User: The target is ferritin from an Actinomycetota bacterium.

Target sequence: MTPDDTVRMALCTQMGREFAAHFQYLAMSAWLEGEGLPELSGFFARQADEEHGHAMKIFRYVLDTGGPVDIPGREPPMSAFESVEALVGAALAQEEQVTRWIDELVHLAREHRDPATEAFLQWYVTEQVEEVATMGELLQVVRRAGDSLLFVEDYVARRHPGRG

Starting minibinder: NNYFHHFFAGYDEGSKELLIAIGHFSKEFDENAKTKAEAEKIIDAADAELEALPDKLSDDDKEKAKSFKELLKLQYNRAERLEQ

A model of the two together, with the target as the first chain:
């Protein structure tokens, strides 16, 4: 029966990592709001919402394929940052780590000859390419802006508008 | 670097092409299949593109394509049932 227990448990672990990413982006949004950077705060709040959706997609898949779902505990997020650059650097590093975890999960599904799970995970493969690119671009903008955080706010407002 | 090279280490070119296509259609379905007509168009486009892939697809690759189509149908039918 696919997924088997090993793959199902790995999917539940990844679901927990997606929830952790949700809370990490939410903590980043809160810090940015406190720094008077509402466009960056809004951007990270929307990223937090996306990560919640990533977790729920695994949740539904595990249930649709027979469960059970096991929701793992998680570490608290980082809540304080040295700078906007440090915050965005941490966000990029997080996306790169999630990318490595998705890669491991795809190969686990292949090793267990689980083509349905392998196919399901391709949504995440495509998503991670986009997530890394987005954070990498934002980091470069932050670095080029230096002390001029209003340029970063304007960039975000134009490139990543909220639903307004 | 191309993140797809990393993800597909150990896959032949046909398998890689199939899985990339599956990822893109899966994203399109998730983002754009808001009505029955839109969902059907995306499923039909996925069928057409998957049939256009090289004839050298292995039996395992054909099973992945079949599993992907069944997952899309399951997701659509679940959403339709909840709207009732």
């Amino acid at each position: 029966m696919t997924p088997d227990d090993t793959v199902r448990m790995a999917l539940c672990t990844q679901m927990g990592r997606e929830f952790a990413a949700h809370f990490q982006y939410l903590a980043m949004s809160a810090w940015l709001e406190g720094e008077g950077l509402p466009e960056l705060s809004g951007f990270f709040a929307r990223q937090a919402d996306e990560e919640h959706g990533h977790a729920m997609k695994i949740f539904r898949y595990v249930l649709d394929t027979g469960g059970p779902v096991d929701i793992p505990g998680r570490e608290p997020p980082m809540s304080a940052f040295e700078s906007v650059e440090a915050l965005v650097g941490a966000a990029l590093a997080q996306e790169e780590q999630v990318t490595r975890w998705i890669d491991e999960l795809v190969h686990l599904a292949r090793e267990h000859r689980d083509p349905a799970t392998e196919a399901f995970l391709q949504w995440y493969v495509t998503e991670q390419v986009e997530e890394v690119a987005t954070m990498g671009e934002l980091l470069q903008v932050v670095r080029r802006a230096g002390d001029s955080l209003l340029f970063v706010e304007d960039y975000v407002a134009r490139r990543h508008p909220g639903r307004g | 670097n191309n993140y797809f090279h990393h993800f597909f280490a150990g896959y032949d070119e046909g398998s890689k092409e199939l899985l990339i296509a599956i990822g893109h259609f899966s994203k399109e379905f998730d983002e754009n299949a808001k009505t029955k007509a839109e969902a059907e168009k995306i499923i039909d486009a996925a069928d057409a593109e998957l049939e256009a892939l090289p004839d050298k697809l292995s039996d395992d690759d054909k099973e992945k394509a079949k599993s992907f189509k069944e997952l899309l149908k399951l997701q659509y039918n679940r959403a339709e049932r909840l709207e009732q």

Model: Every structure and effect on binding described here comes from computation, not experiment.

User: What does K27I+L71M do in the first trial?

Model: In the binder's first helix, Lys27 lies against target Trp123 and Thr126 and forms salt bridges with Glu127 and Glu130. Leu71, in its third helix, touches target Tyr61 and Phe120. Computed binding goes down sharply, and no reliable pose emerges. Losing the salt bridges may contribute, but the substitutions cannot be judged separately.

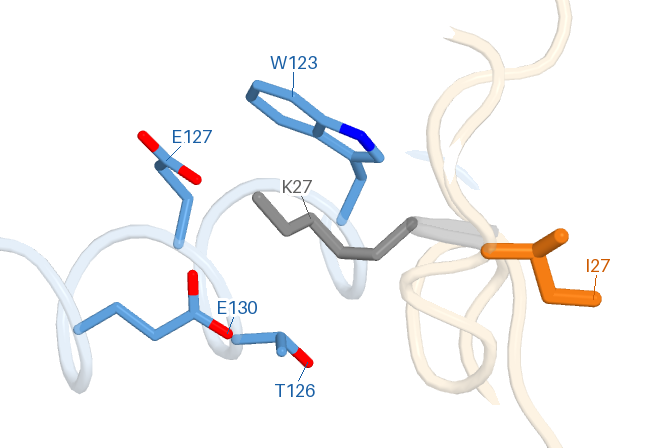
K27I overlaid on the parent's pose, with the old side chain gray, the new one orange, and target Trp123, Thr126, Glu127 and Glu130 blue. Dashes in these pictures mark polar contacts in a single prediction; some don't hold up in repeat predictions, and the text doesn't count them.

User: What about L19T+K64D?

Model: First-helix Leu19 touches target Gln122, while third-helix Lys64 meets target Pro115 and pairs with Glu118. The variant scores far below the parent and cannot be placed with confidence. Aspartate may repel Glu118, though shortening Leu19 could also matter.

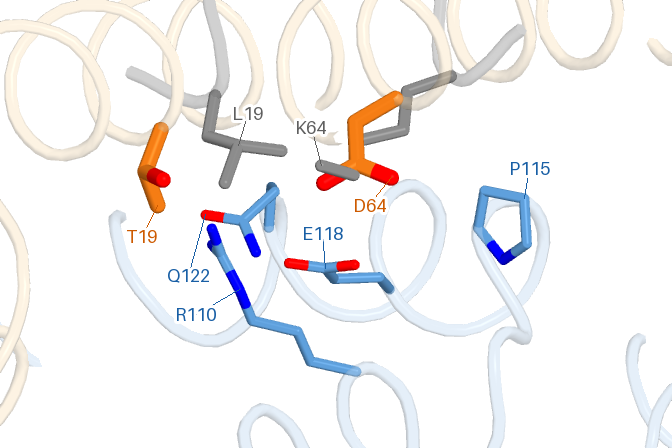
L19T+K64D with target Arg110, Pro115, Glu118 and Gln122.

User: And F8Y, in the binder's N-terminal loop?

Model: Phe8 only grazes target Gln122. With tyrosine, computed binding goes up, making this the parent. Tyr8 hydrogen-bonds to Gln122, so the hydroxyl probably turns a marginal contact into a useful one.

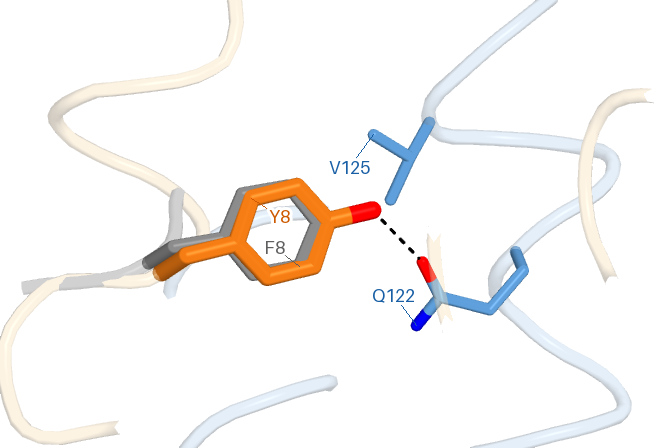
F8Y with target Gln122 and Val125.

User: How does F4Y fare in the same loop?

Model: Phe4 rests on target Val125 and Val129. The variant scores about level with the parent and is not kept. Tyr4 touches the same valines, with no evident partner for its hydroxyl.

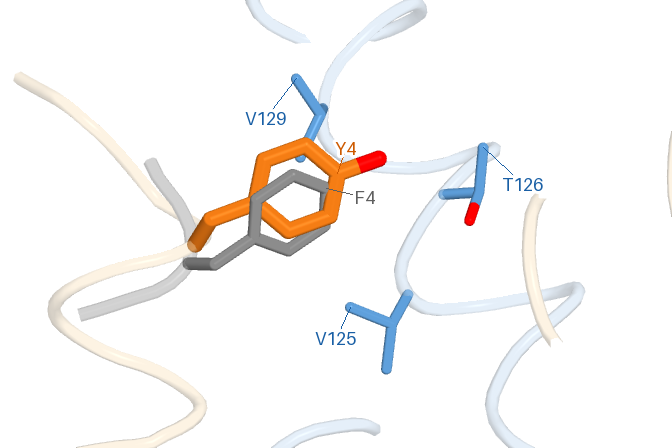
F4Y beside target Val125, Thr126 and Val129.

User: What happens with E63Y?

Model: Glu63, in the binder's third helix, leans on target Pro115. Computed binding is essentially unchanged, so the parent stays. Tyr63 keeps that contact, touches target Met1 and hydrogen-bonds to its backbone. A chain end may be too mobile to offer much grip.

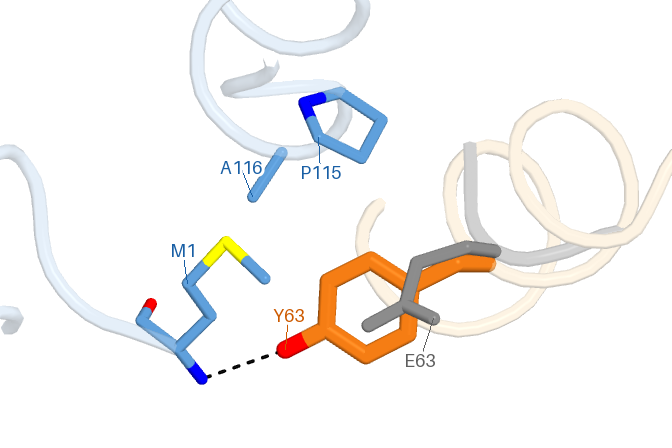
E63Y with target Met1, Pro115 and Ala116.

User: And K64V+A65M, just along that helix?

Model: Lys64 contacts target Pro115 and makes a salt bridge with Glu118; Ala65 has no lasting target contact. This pair scores far above the parent and replaces it. Val64 nestles against target Pro115, Glu118 and Ala119, while Met65 finds no steady partner. The binder's loop also gains a backbone hydrogen bond from Ala9 to target His107 and loses one from Gly10 to target Arg110. A compact nonpolar side chain plausibly suits the patch around Ala119, but Met65 could contribute indirectly.

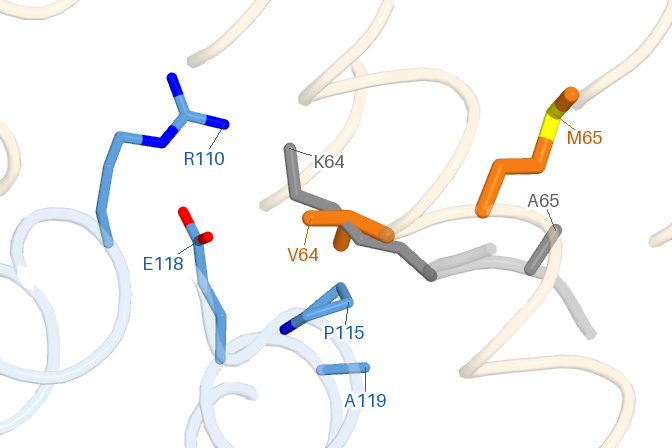
K64V+A65M with target Arg110, Pro115, Glu118 and Ala119.

User: What does A9P do to the loop?

Model: Ala9 makes that backbone hydrogen bond to target His107. Computed binding goes down with proline, which merely brushes His107. Proline lacks an amide hydrogen and restricts the backbone, either of which could cost the bond.

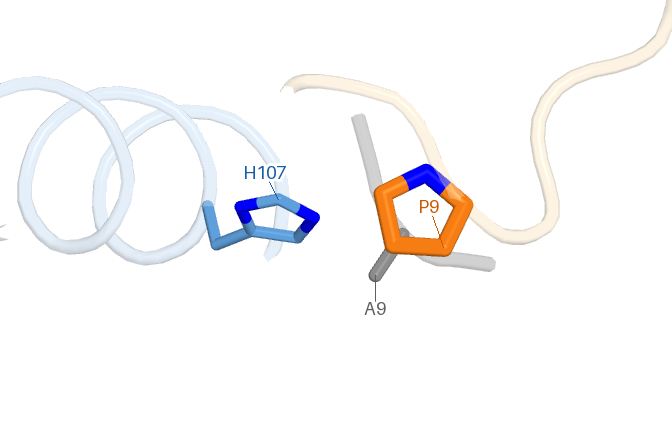
A9P beside target His107.

User: How about Y11E+G23T?

Model: The loop's Tyr11 lies against target His107 and Arg110 and hydrogen-bonds to Glu118. First-helix Gly23 skims target Gln122, Trp123 and Thr126. The result scores far below the parent, without a dependable pose. Glutamate may be repelled by Glu118, and threonine may crowd the target helix; either could be responsible.

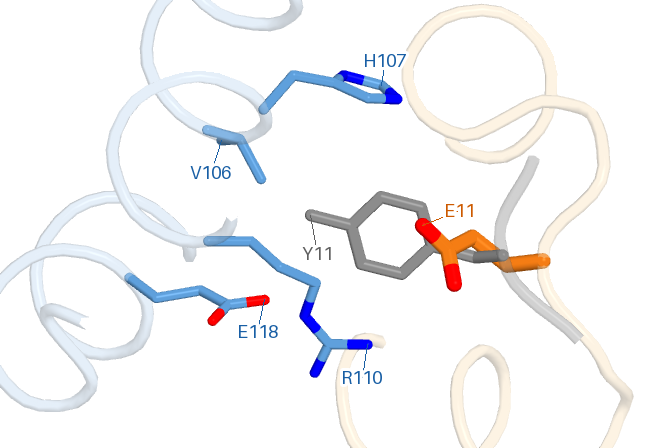
Y11E overlaid on the parent's pose, with target Val106, His107, Arg110 and Glu118.

User: What comes of V64T?

Model: Val64 sits against target Pro115, Glu118 and Ala119. Threonine scores below the parent. It hardly reaches those residues, and binder Ala9 and Tyr11 lose their contacts with target His107. Since the two side chains have similar shapes, the added polarity is the likely cause.

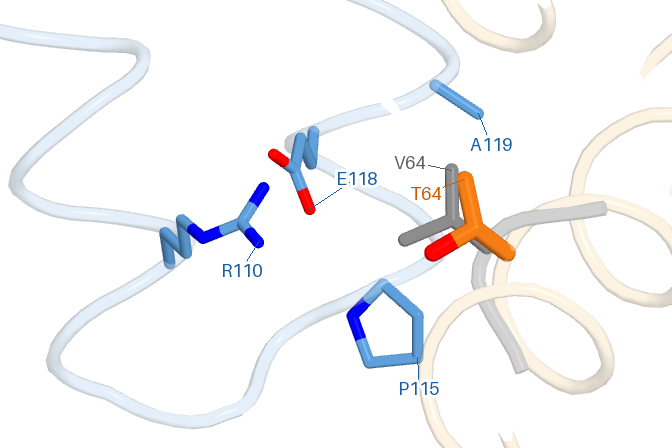
V64T with target Arg110, Pro115, Glu118 and Ala119.

User: And L19D, in the first helix?

Model: Leu19 now touches target Glu118 as well as Gln122. Here computed binding goes down. Asp19 reaches both but puts a negative charge near Glu118, which probably repels it. Some loop contacts with target His107 and Val125 also disappear.

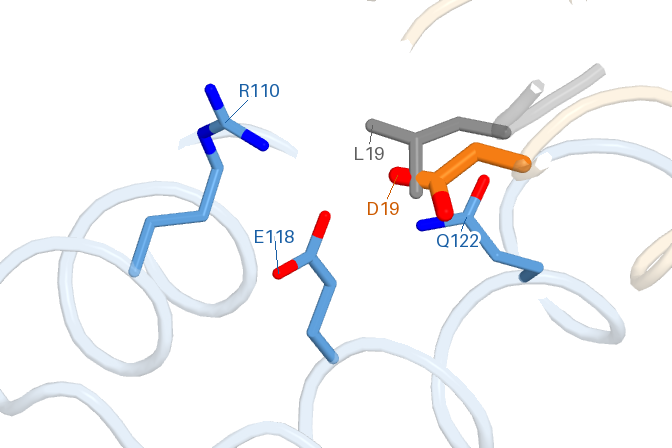
L19D with target Arg110, Glu118 and Gln122.

User: How does A9G+V64L compare?

Model: Ala9 bonds through its backbone to target His107, and Val64 covers target Pro115, Glu118 and Ala119. The pair scores below the parent. Both new residues preserve those contacts, while target Ala119 trades binder Leu71 for Phe68, so the contacts offer no clear explanation. Glycine might loosen the loop, or leucine might fit less well.

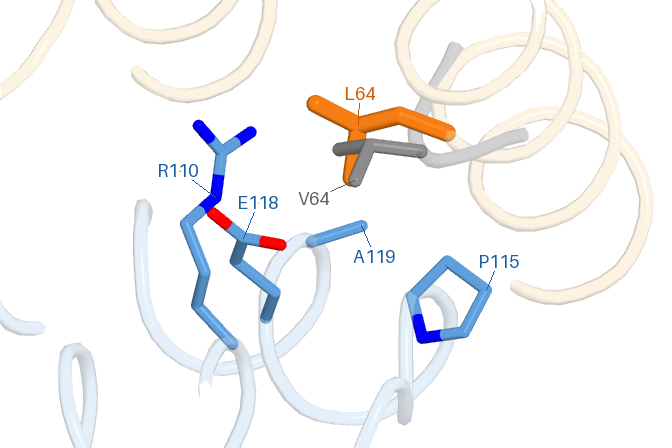
V64L with target Arg110, Pro115, Glu118 and Ala119.

User: What about F7Y+K27R?

Model: The loop's Phe7 lies across target Thr99, Ile102, Asp103 and Val125. Binder Lys27 touches target Trp123 and Thr126 and pairs with Glu127 and Glu130. Computed binding goes down. Those contacts all survive, and Tyr7 adds a hydrogen bond to the backbone of Thr99, but binder Ala9 loses its bond to target His107. A shifted loop may be the cost, though neither substitution is isolated.

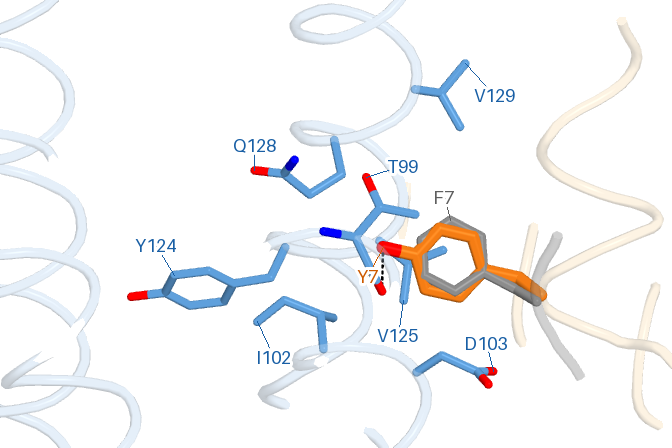
F7Y among target residues including Thr99, Ile102, Asp103 and Val125.

User: What does F4Y do on the current parent?

Model: Phe4 still rests on target Val125 and Val129. This time the variant scores above the parent and is carried forward. Tyr4 keeps both contacts, binder Phe7 gains target Val129, and binder Tyr3 leaves target Val132. The loop may settle differently with Val64 and Met65 present, but Tyr4's own contacts do not explain the gain.

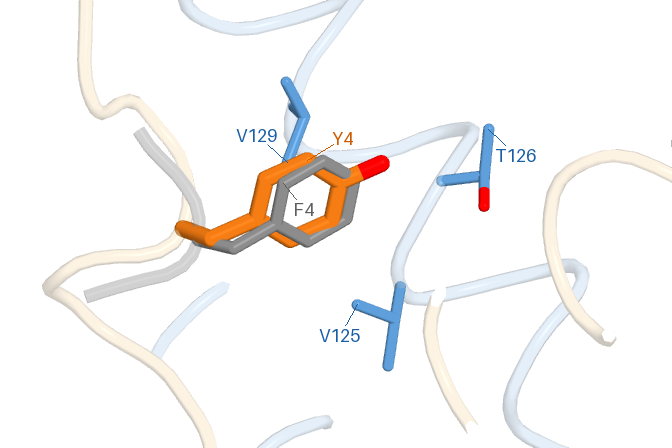
F4Y with target Val125, Thr126 and Val129.

User: And V64T, with Tyr4 in place?

Model: Val64 again contacts target Pro115, Glu118 and Ala119. Computed binding goes down steeply. Thr64 only grazes the patch, while binder Phe7 loses target Val129 and binder Tyr8 loses target Asp103 and Val125. As before, a polar group here appears to unsettle the loop too.

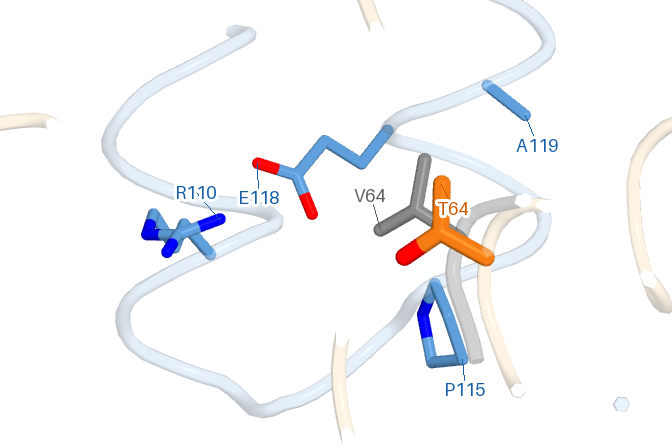
V64T beside target Arg110, Pro115, Glu118 and Ala119.

User: What happens with Y8D?

Model: The loop's Tyr8 lies against target Val106, Gln122 and Val125, hydrogen-bonding to Gln122 and, through its backbone, to Asp103. Aspartate scores far below the parent. It holds no stable contact, binder Tyr4 loses both target valines, and binder Phe7 loses target Thr99. The ring probably anchors the loop on a surface poorly suited to a short, charged side chain.

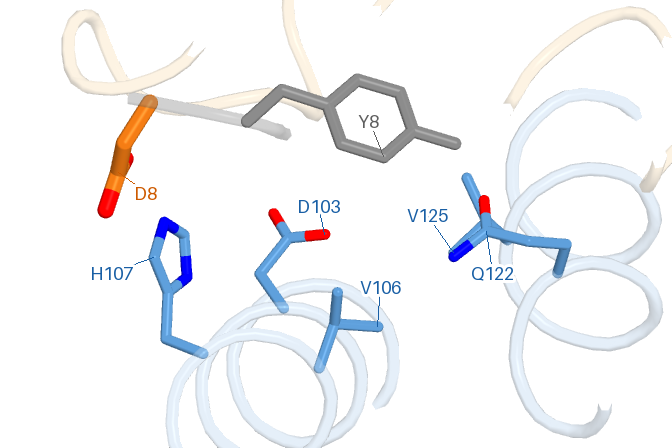
Y8D with target Asp103, Val106, His107, Gln122 and Val125.

User: Which design is best overall?

Model: The one carrying F4Y+F8Y+K64V+A65M, which scores far above the start and has a confidently predicted interface.

Its sequence: NNYYHHFYAGYDEGSKELLIAIGHFSKEFDENAKTKAEAEKIIDAADAELEALPDKLSDDDKEVMKSFKELLKLQYNRAERLEQ

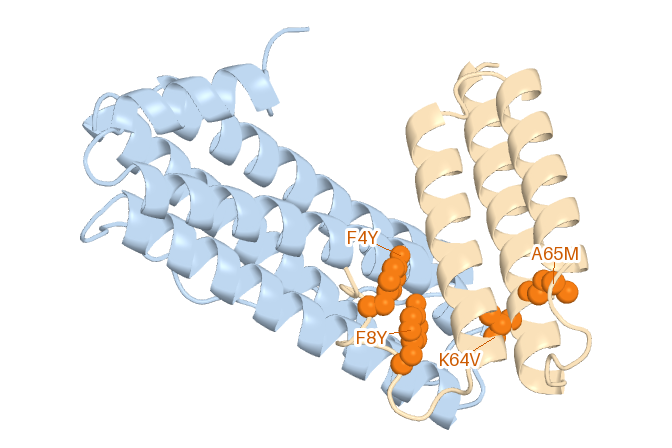
The whole final complex, with the target pale blue, the binder pale orange and the side chains that differ from the start as orange spheres.

User: What does this target want from a binder?

Model: The predictions favor an aromatic binder loop over target Ile102, Val106, Val125 and Val129: phenylalanine at 7, tyrosine at 8 to bond with target Gln122, and, depending on the surrounding sequence, tyrosine at 4. They also favor alanine at 9, its backbone bonded to target His107, leucine at 19, and compact, nonpolar valine at 64 against target Pro115 and Ala119. The best design retains Tyr11, Gly23, Leu71 and the salt-bridging Lys27, though these are only changed in pairs, leaving their individual importance uncertain.

The predictions disfavor aspartate at binder positions 8 and 19, proline at 9 and threonine at 64. More broadly, every variant adding an acid at a position facing target Glu118 scores below its parent, and an extra hydrogen bond does not by itself ensure better computed binding.